The target is a GAF domain-containing protein from Comamonadaceae.

Target sequence: MTEVLSLEVCERLCDALPRAATVDAALGHIESARRALLGPGLLTVNLNATAPDDPPDEVQLQRLWSSDPQAYPVAGRKRKRLTRWTQQLLLRAEVFVGEGETALAEVFDDHALIAALGLRAVVNVPLLEDGRCAATFNVLGTRARWTQQEIALVRLLALLATPWVLRARRDAWASQPGPPGSRPPFTVA

Starting minibinder: MKRGEGLTKKEQEDLVKLLEKAVKKTEKYLRENPNSADKGYYNWIKQLKEFLKKFIEKLREVIAE

This is the structural model for those sequences.
Amino acid sequence: MTEVLSLEVCERLCDALPRAATVDAALGHIESARRALLGPGLLTVNLNATAPDDPPDEVQLQRLWSSDPQAYPVAGRKRKRLTRWTQQLLLRAEVFVGEGETALAEVFDDHALIAALGLRAVVNVPLLEDGRCAATFNVLGTRARWTQQEIALVRLLALLATPWVLRARRDAWASQPGPPGSRPPFTVA
Amino acid sequence: MKRGEGLTKKEQEDLVKLLEKAVKKTEKYLRENPNSADKGYYNWIKQLKEFLKKFIEKLREVIAE
Repeated sequence: MTEVLSLEVCERLCDALPRAATVDAALGHIESARRALLGPGLLTVNLNATAPDDPPDEVQLQRLWSSDPQAYPVAGRKRKRLTRWTQQLLLRAEVFVGEGETALAEVFDDHALIAALGLRAVVNVPLLEDGRCAATFNVLGTRARWTQQEIALVRLLALLATPWVLRARRDAWASQPGPPGSRPPFTVA
Repeated sequence: MKRGEGLTKKEQEDLVKLLEKAVKKTEKYLRENPNSADKGYYNWIKQLKEFLKKFIEKLREVIAE
């Protein structure tokens, strides 16, 4: 395999990302690089909004950012049940790789929408704060398989996004009025 | 506006530390796989290392401002 990492895309990212003034600008630069390097797909960032006093059989996620806001809008908190996927990604902080429609259907409730958008595979990367999953960086692609290079690239982009996403998490929750915990409200069930 | 501003100097320094760890991982891979049968992946990791080093350099320039 003689695949080459695009120097032009990398230079644009190196020039733009360190100077980004907002989370939206930073994630925009990362999405632009993702699209240029990996082709058509979807990038979303979800916050792990689970609190220590939440039920132990439940996790809570909140979409912070989306490259396709019409299909995957920014939203408030949603409850999720503990599954093998949430345990791997959110509790054990391990990367999840799903390849093909069948694999995605076994894991994701929205698999029909994923398929309708032409998406066939996913990499979910946990973003860590103090060794714990504070957010997920989620890349979906239109091919049913990932190469080693593509998975490594998604993990690189997730790494670059981490401080921006952690800053946004703190800001979003610091600005929320009300008890308990000042978390955003749940979305409509 | 302060809430829309970029990373603090500490956050930028923390990102540098994360990227330095990533550089060490690429160096480990290259050192441990000098005769890799997957020459394309080996060369790709070399390019990734150089990108990471350049990104660190740019971050340090911004931090120094």

All structures and binding outcomes here were predicted computationally, not measured in an assay.

## Mutant 1: Q12L and L59V

With Q12L and L59V, the binder was expected to bind more tightly. Position 12, in its first helix, only grazed target Pro18 before and after, while position 59, in its second helix, stayed against that proline. Binder Leu19 eased away from target Leu159 and Leu160. These contacts did not explain the gain, and neither mutation was tested alone. Both were carried forward in the parent sequence.

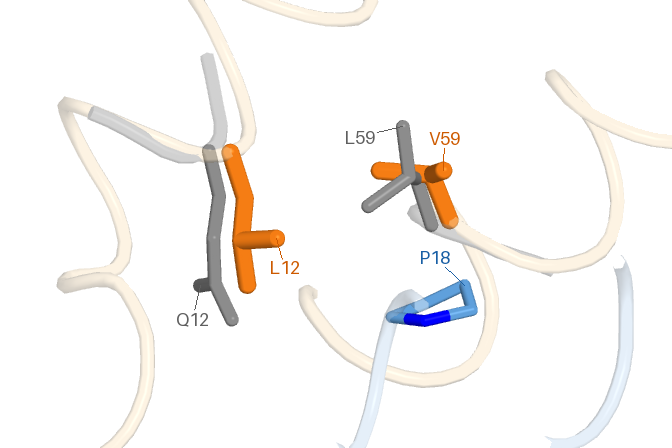
Q12L and L59V near target Pro18, with old side chains in gray, new ones in orange and target residues in blue. Only one of the repeated predictions is pictured each time, with dashes for its possible hydrogen bonds; the text counts only contacts that most of the models share.

## Mutant 2: Y41N

Y41N weakened predicted binding. In the binder's second helix, Tyr41 had rested against target Gln148 and Gln149, whereas asparagine scarcely reached Gln149. The shorter side chain probably could not replace the broad surface that the ring offered these glutamines. Tyr41 was retained.

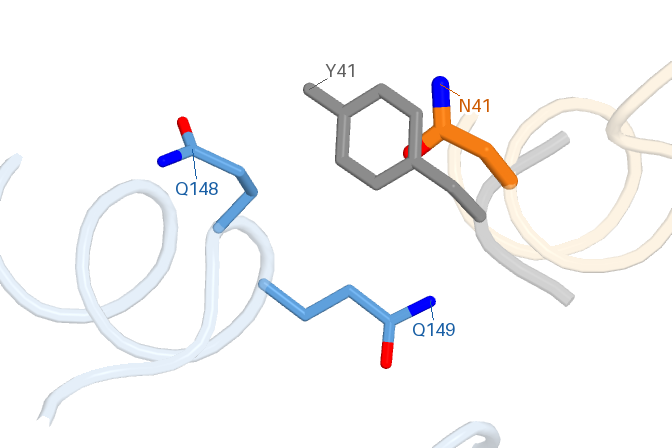
Y41N beside target Gln148 and Gln149.

## Mutant 3: K58Y

K58Y was predicted to make a far poorer binder than the parent sequence. Lys58, in the second helix, had lain against target Cys14 and formed a salt bridge with target Asp15. Tyrosine touched both but had no positive charge to pair with the aspartate. The lost pairing, the bulky ring or both may have been responsible. A new contact between binder Phe51 and target Leu5 did not compensate.

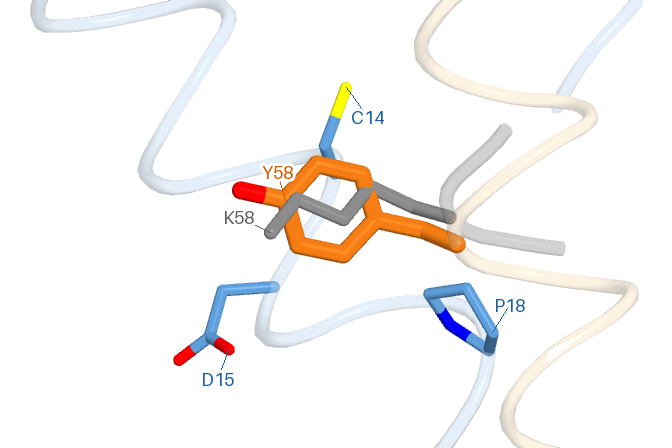
K58Y with target Cys14, Asp15 and Pro18.

## Mutant 4: E11Q

With E11Q, the binder was expected to bind much less tightly. Glu11, in the first helix, had formed salt bridges with target Arg167 and Arg170, while glutamine made only a hydrogen bond to Arg167. Because the two side chains are nearly the same size, the result pointed to the negative charge as the important feature.

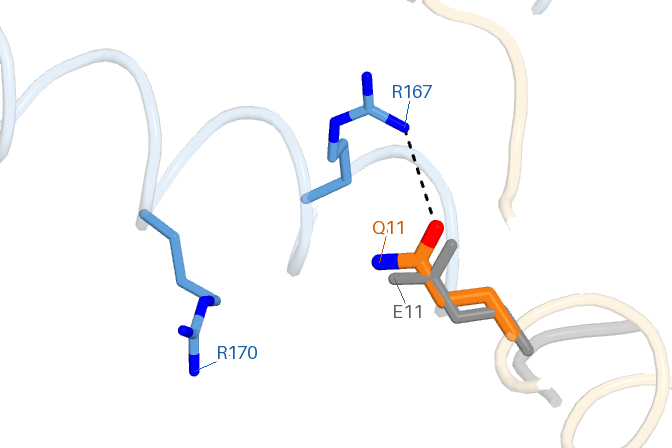
E11Q facing target Arg167 and Arg170.

## Mutant 5: E5D and F55V

Together, E5D and F55V greatly weakened predicted binding. Phe55, in the second helix, had covered a hydrophobic target patch of Leu13, Cys14, Leu17, Pro18 and Leu160, of which valine reached only Cys14. In the binder's opening loop, position 5 kept its backbone hydrogen bond to target Arg167 and added one to the backbone of target Ala21. The uncovered patch seemed the likelier cause, although the mutations were not separated.

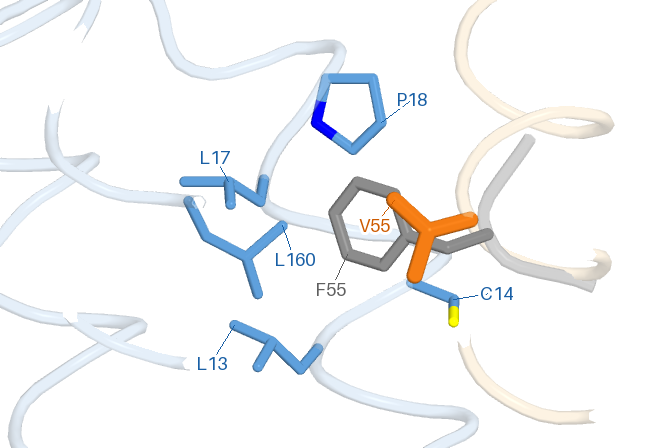
F55V against target Leu13, Cys14, Leu17, Pro18 and Leu160.

## Mutant 6: L19P

L19P gave what was modelled as a far poorer binder than the parent sequence. Leu19 had only brushed target Leu159 and Leu160, and proline sat more closely against Leu159. Elsewhere, however, binder Leu7 lost target Pro163 and binder Phe55 lost target Leu13. Proline cannot donate a backbone hydrogen bond, so it plausibly distorted the first helix and shifted the wider interface.

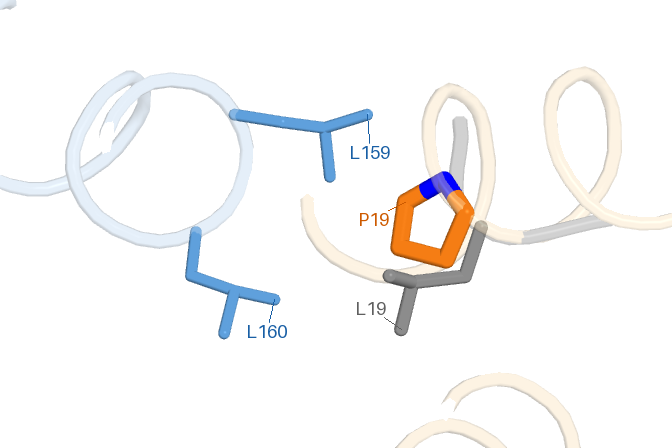
L19P near target Leu159 and Leu160.

## Mutant 7: L7V

With L7V, the binder was expected to bind less tightly. Like leucine, valine at this loop position lay against target Pro163 and Trp164, but the backbone hydrogen bonds from binder Glu5 and Gly6 to target Arg167 disappeared. Valine is shorter and branches nearer the backbone, so keeping its contacts may have pulled the loop out of position.

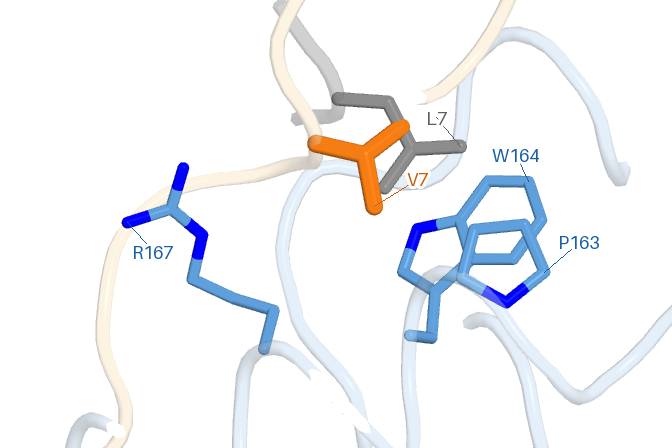
L7V with target Pro163, Trp164 and Arg167.

## Mutant 8: Q47L

Q47L had little effect on predicted binding. Gln47, in the second helix, had formed a hydrogen bond to the backbone of target Leu5, which the new leucine merely skimmed. That bond apparently contributed little overall, perhaps because water could satisfy the same groups. The parent sequence kept Gln47.

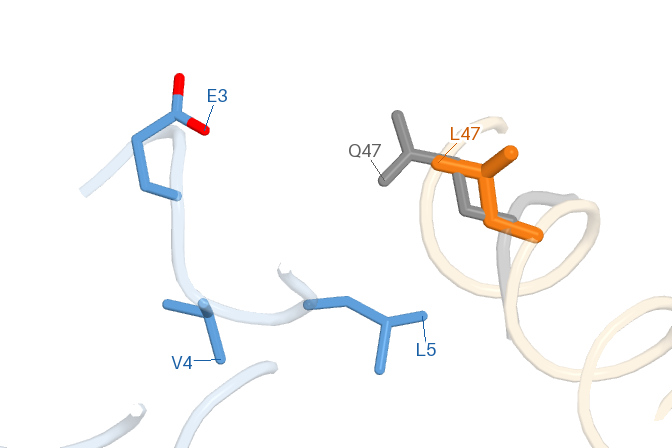
Q47L alongside target Glu3, Val4 and Leu5.

## Mutant 9: Q47M and K58G

Q47M with K58G was predicted to make a poorer binder than the parent sequence. Methionine exchanged the glutamine's hydrogen bond for nonpolar contact with target Val4 and Leu5. Glycine gave up both the contact with target Cys14 and the salt bridge to target Asp15, and it also tends to destabilize helices. Since position 47 had tolerated leucine, K58G was the more probable cause, though it was not isolated.

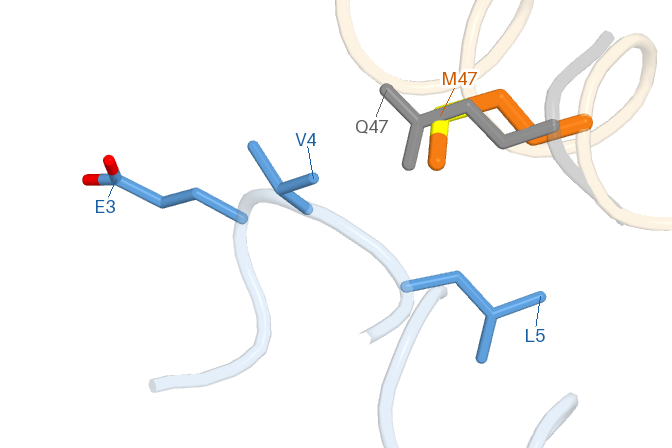
Q47M alongside target Glu3, Val4 and Leu5.

## Mutant 10: L15Y

With L15Y, the binder was expected to bind more tightly. Leu15, in the first helix, had contacted target Pro163. Tyrosine kept that contact, extended to target Leu160 and formed a hydrogen bond with its backbone. A ring tipped with a hydroxyl seemed to suit this nonpolar surface with an accessible backbone group. Binder Leu19, Phe51 and Lys54 also gained contacts with target Leu159, Leu13 and Cys14, respectively. L15Y joined the parent sequence.

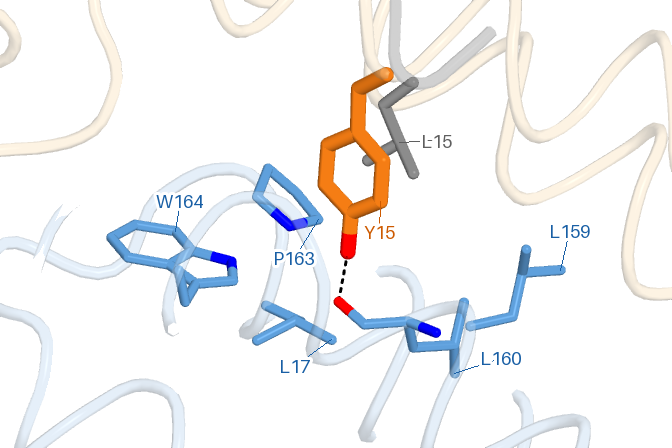
L15Y among target Leu17, Leu159, Leu160, Pro163 and Trp164.

## Mutant 11: L12Q and F55R

L12Q and F55R together weakened predicted binding. Restoring binder Gln12 removed only a marginal contact with target Pro18. Binder Arg55 touched target Cys14 and hydrogen-bonded to its backbone but left the rest of the hydrophobic patch. Binder Tyr15 also lost its hydrogen bond, and binder Lys25 came near the like-charged target Arg155. A charged side chain was probably a poor match for the patch, although L12Q could have contributed.

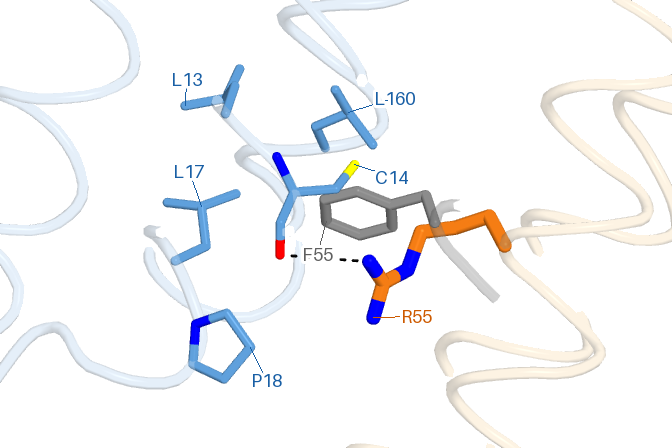
F55R against target Leu13, Cys14, Leu17, Pro18 and Leu160.

## Mutant 12: V62I

V62I left the binder on par with the parent sequence in the predictions. Near the end of the second helix, valine and isoleucine both rested on target Pro18 and Arg19, so the extra carbon found no new partner. Binder Glu5 gained a backbone hydrogen bond with target Ala21, while binder Phe55 lost target Leu13. Val62 was retained.

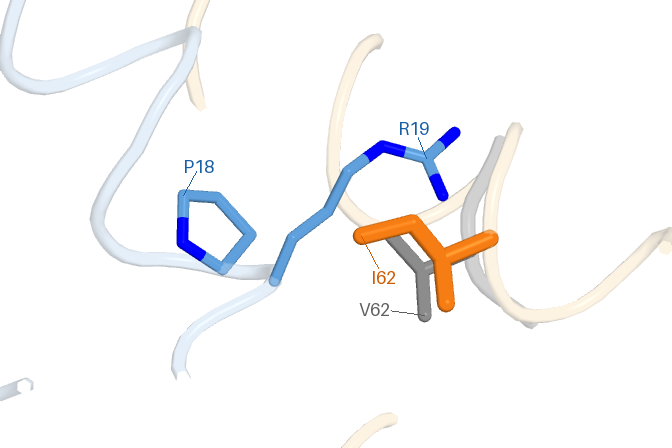
V62I beside target Pro18 and Arg19.

## Mutant 13: F55W and V59W

With F55W and V59W, the binder was expected to bind much less tightly. Binder Trp55 reached only Cys14 and Leu160 of the target patch, while binder Trp59 met Leu17 and Pro18. Binder Phe51 lost target Leu13 and Cys14, and binder Lys54 also lost Cys14. Two large rings a helical turn apart may have crowded the second helix away from the surface, but their separate effects remained unknown.

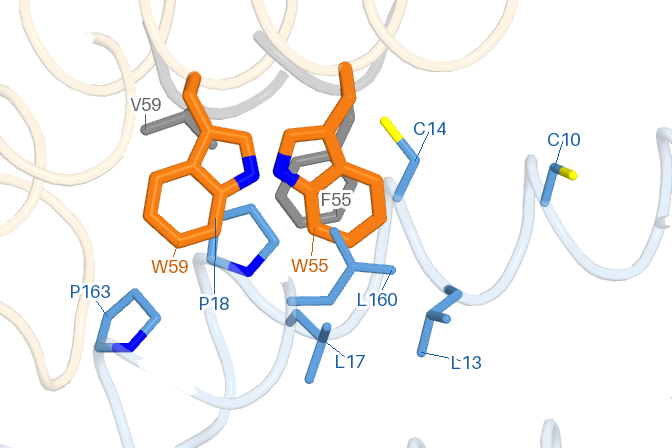
F55W and V59W with target residues including Leu13, Cys14, Leu17, Pro18 and Leu160.

## Mutant 14: K58E and V62L

K58E with V62L left predicted binding about the same. In this parent sequence, Lys58 touched target Cys14 but no longer bridged to target Asp15. Glutamate kept the Cys14 contact and sat near the like-charged aspartate, but it also paired with target Arg19, possibly offsetting the repulsion. Binder Glu61 gained a salt bridge to that arginine as binder Glu65 lost one. Leucine preserved the valine's contacts with target Pro18 and Arg19. Neither mutation was kept.

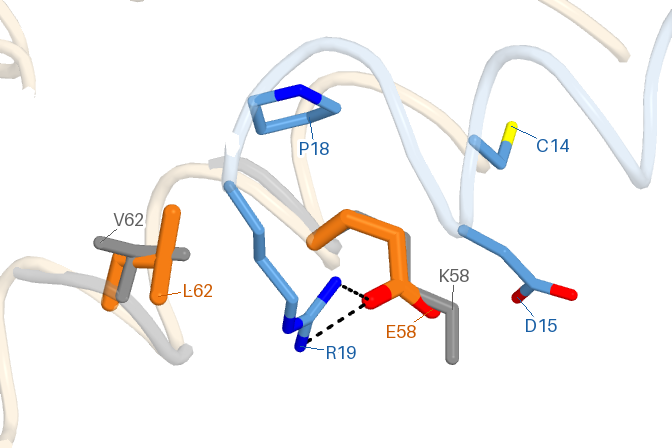
K58E and V62L near target Cys14, Asp15, Pro18 and Arg19.

## Mutant 15: W44L

W44L was predicted to make a better binder than the parent sequence. Trp44, in the second helix, had contacted target Val4, Leu5, Gln149, Ala152 and Leu153, of which leucine kept only Val4 and Gln149. However, binder Ala22 now met target Leu159, and binder Leu52 met target Leu156. The smaller side chain may have let both helices settle more closely. W44L was kept.

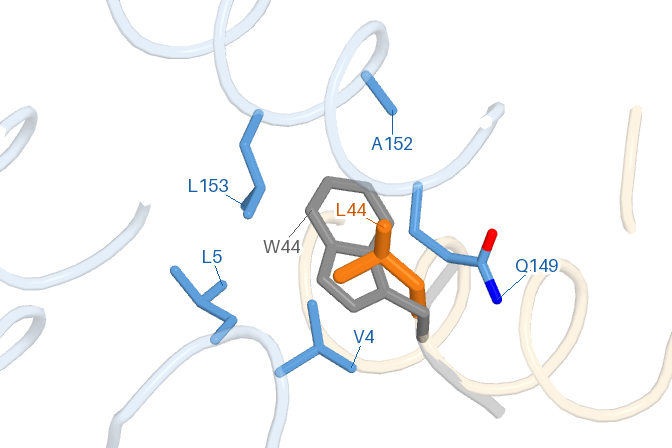
W44L among target Val4, Leu5, Gln149, Ala152 and Leu153.

## The final design and what the predictions favored

The best design carried Q12L, L15Y, W44L and L59V. It was predicted to bind far better than the starting sequence, and its interface was modelled with confidence.

Final sequence: MKRGEGLTKKELEDYVKLLEKAVKKTEKYLRENPNSADKGYYNLIKQLKEFLKKFIEKVREVIAE

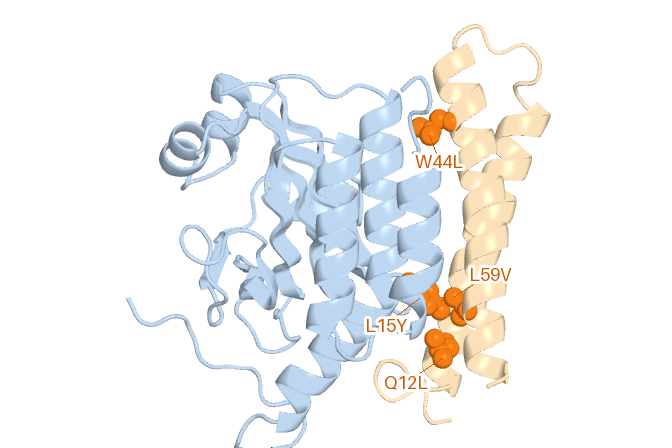
The final complex, with the target in pale blue, the binder in pale orange and side chains that differ from the start as orange spheres.

The predictions favored a hydrophobic center, with binder Phe51 and Phe55 covering the target surface around Leu13, Cys14 and Leu160. Every mutant that replaced Phe55, whether with a smaller, charged or larger residue, fared worse, although each carried a second mutation. Binder Leu18, Leu48 and Leu52 extended the nonpolar contact to target Leu156 and Leu159 but, like Phe51, were never varied.

Around this center, the favored binder residues were a negatively charged Glu11 facing target Arg167 and Arg170, Tyr15 reaching the backbone of target Leu160, and Leu7 in the opening loop. The second helix did best with tyrosine at 41 and leucine rather than tryptophan at 44. Positions 47 and 62 tolerated aliphatic replacements, and position 58 accepted lysine or, alongside V62L, glutamate.

The predictions argued against neutralizing binder Glu11, shortening Leu7 or Tyr41, placing proline within the first helix, or pairing tryptophans at 55 and 59. Tyrosine at binder position 58 was also disfavored, as was probably glycine.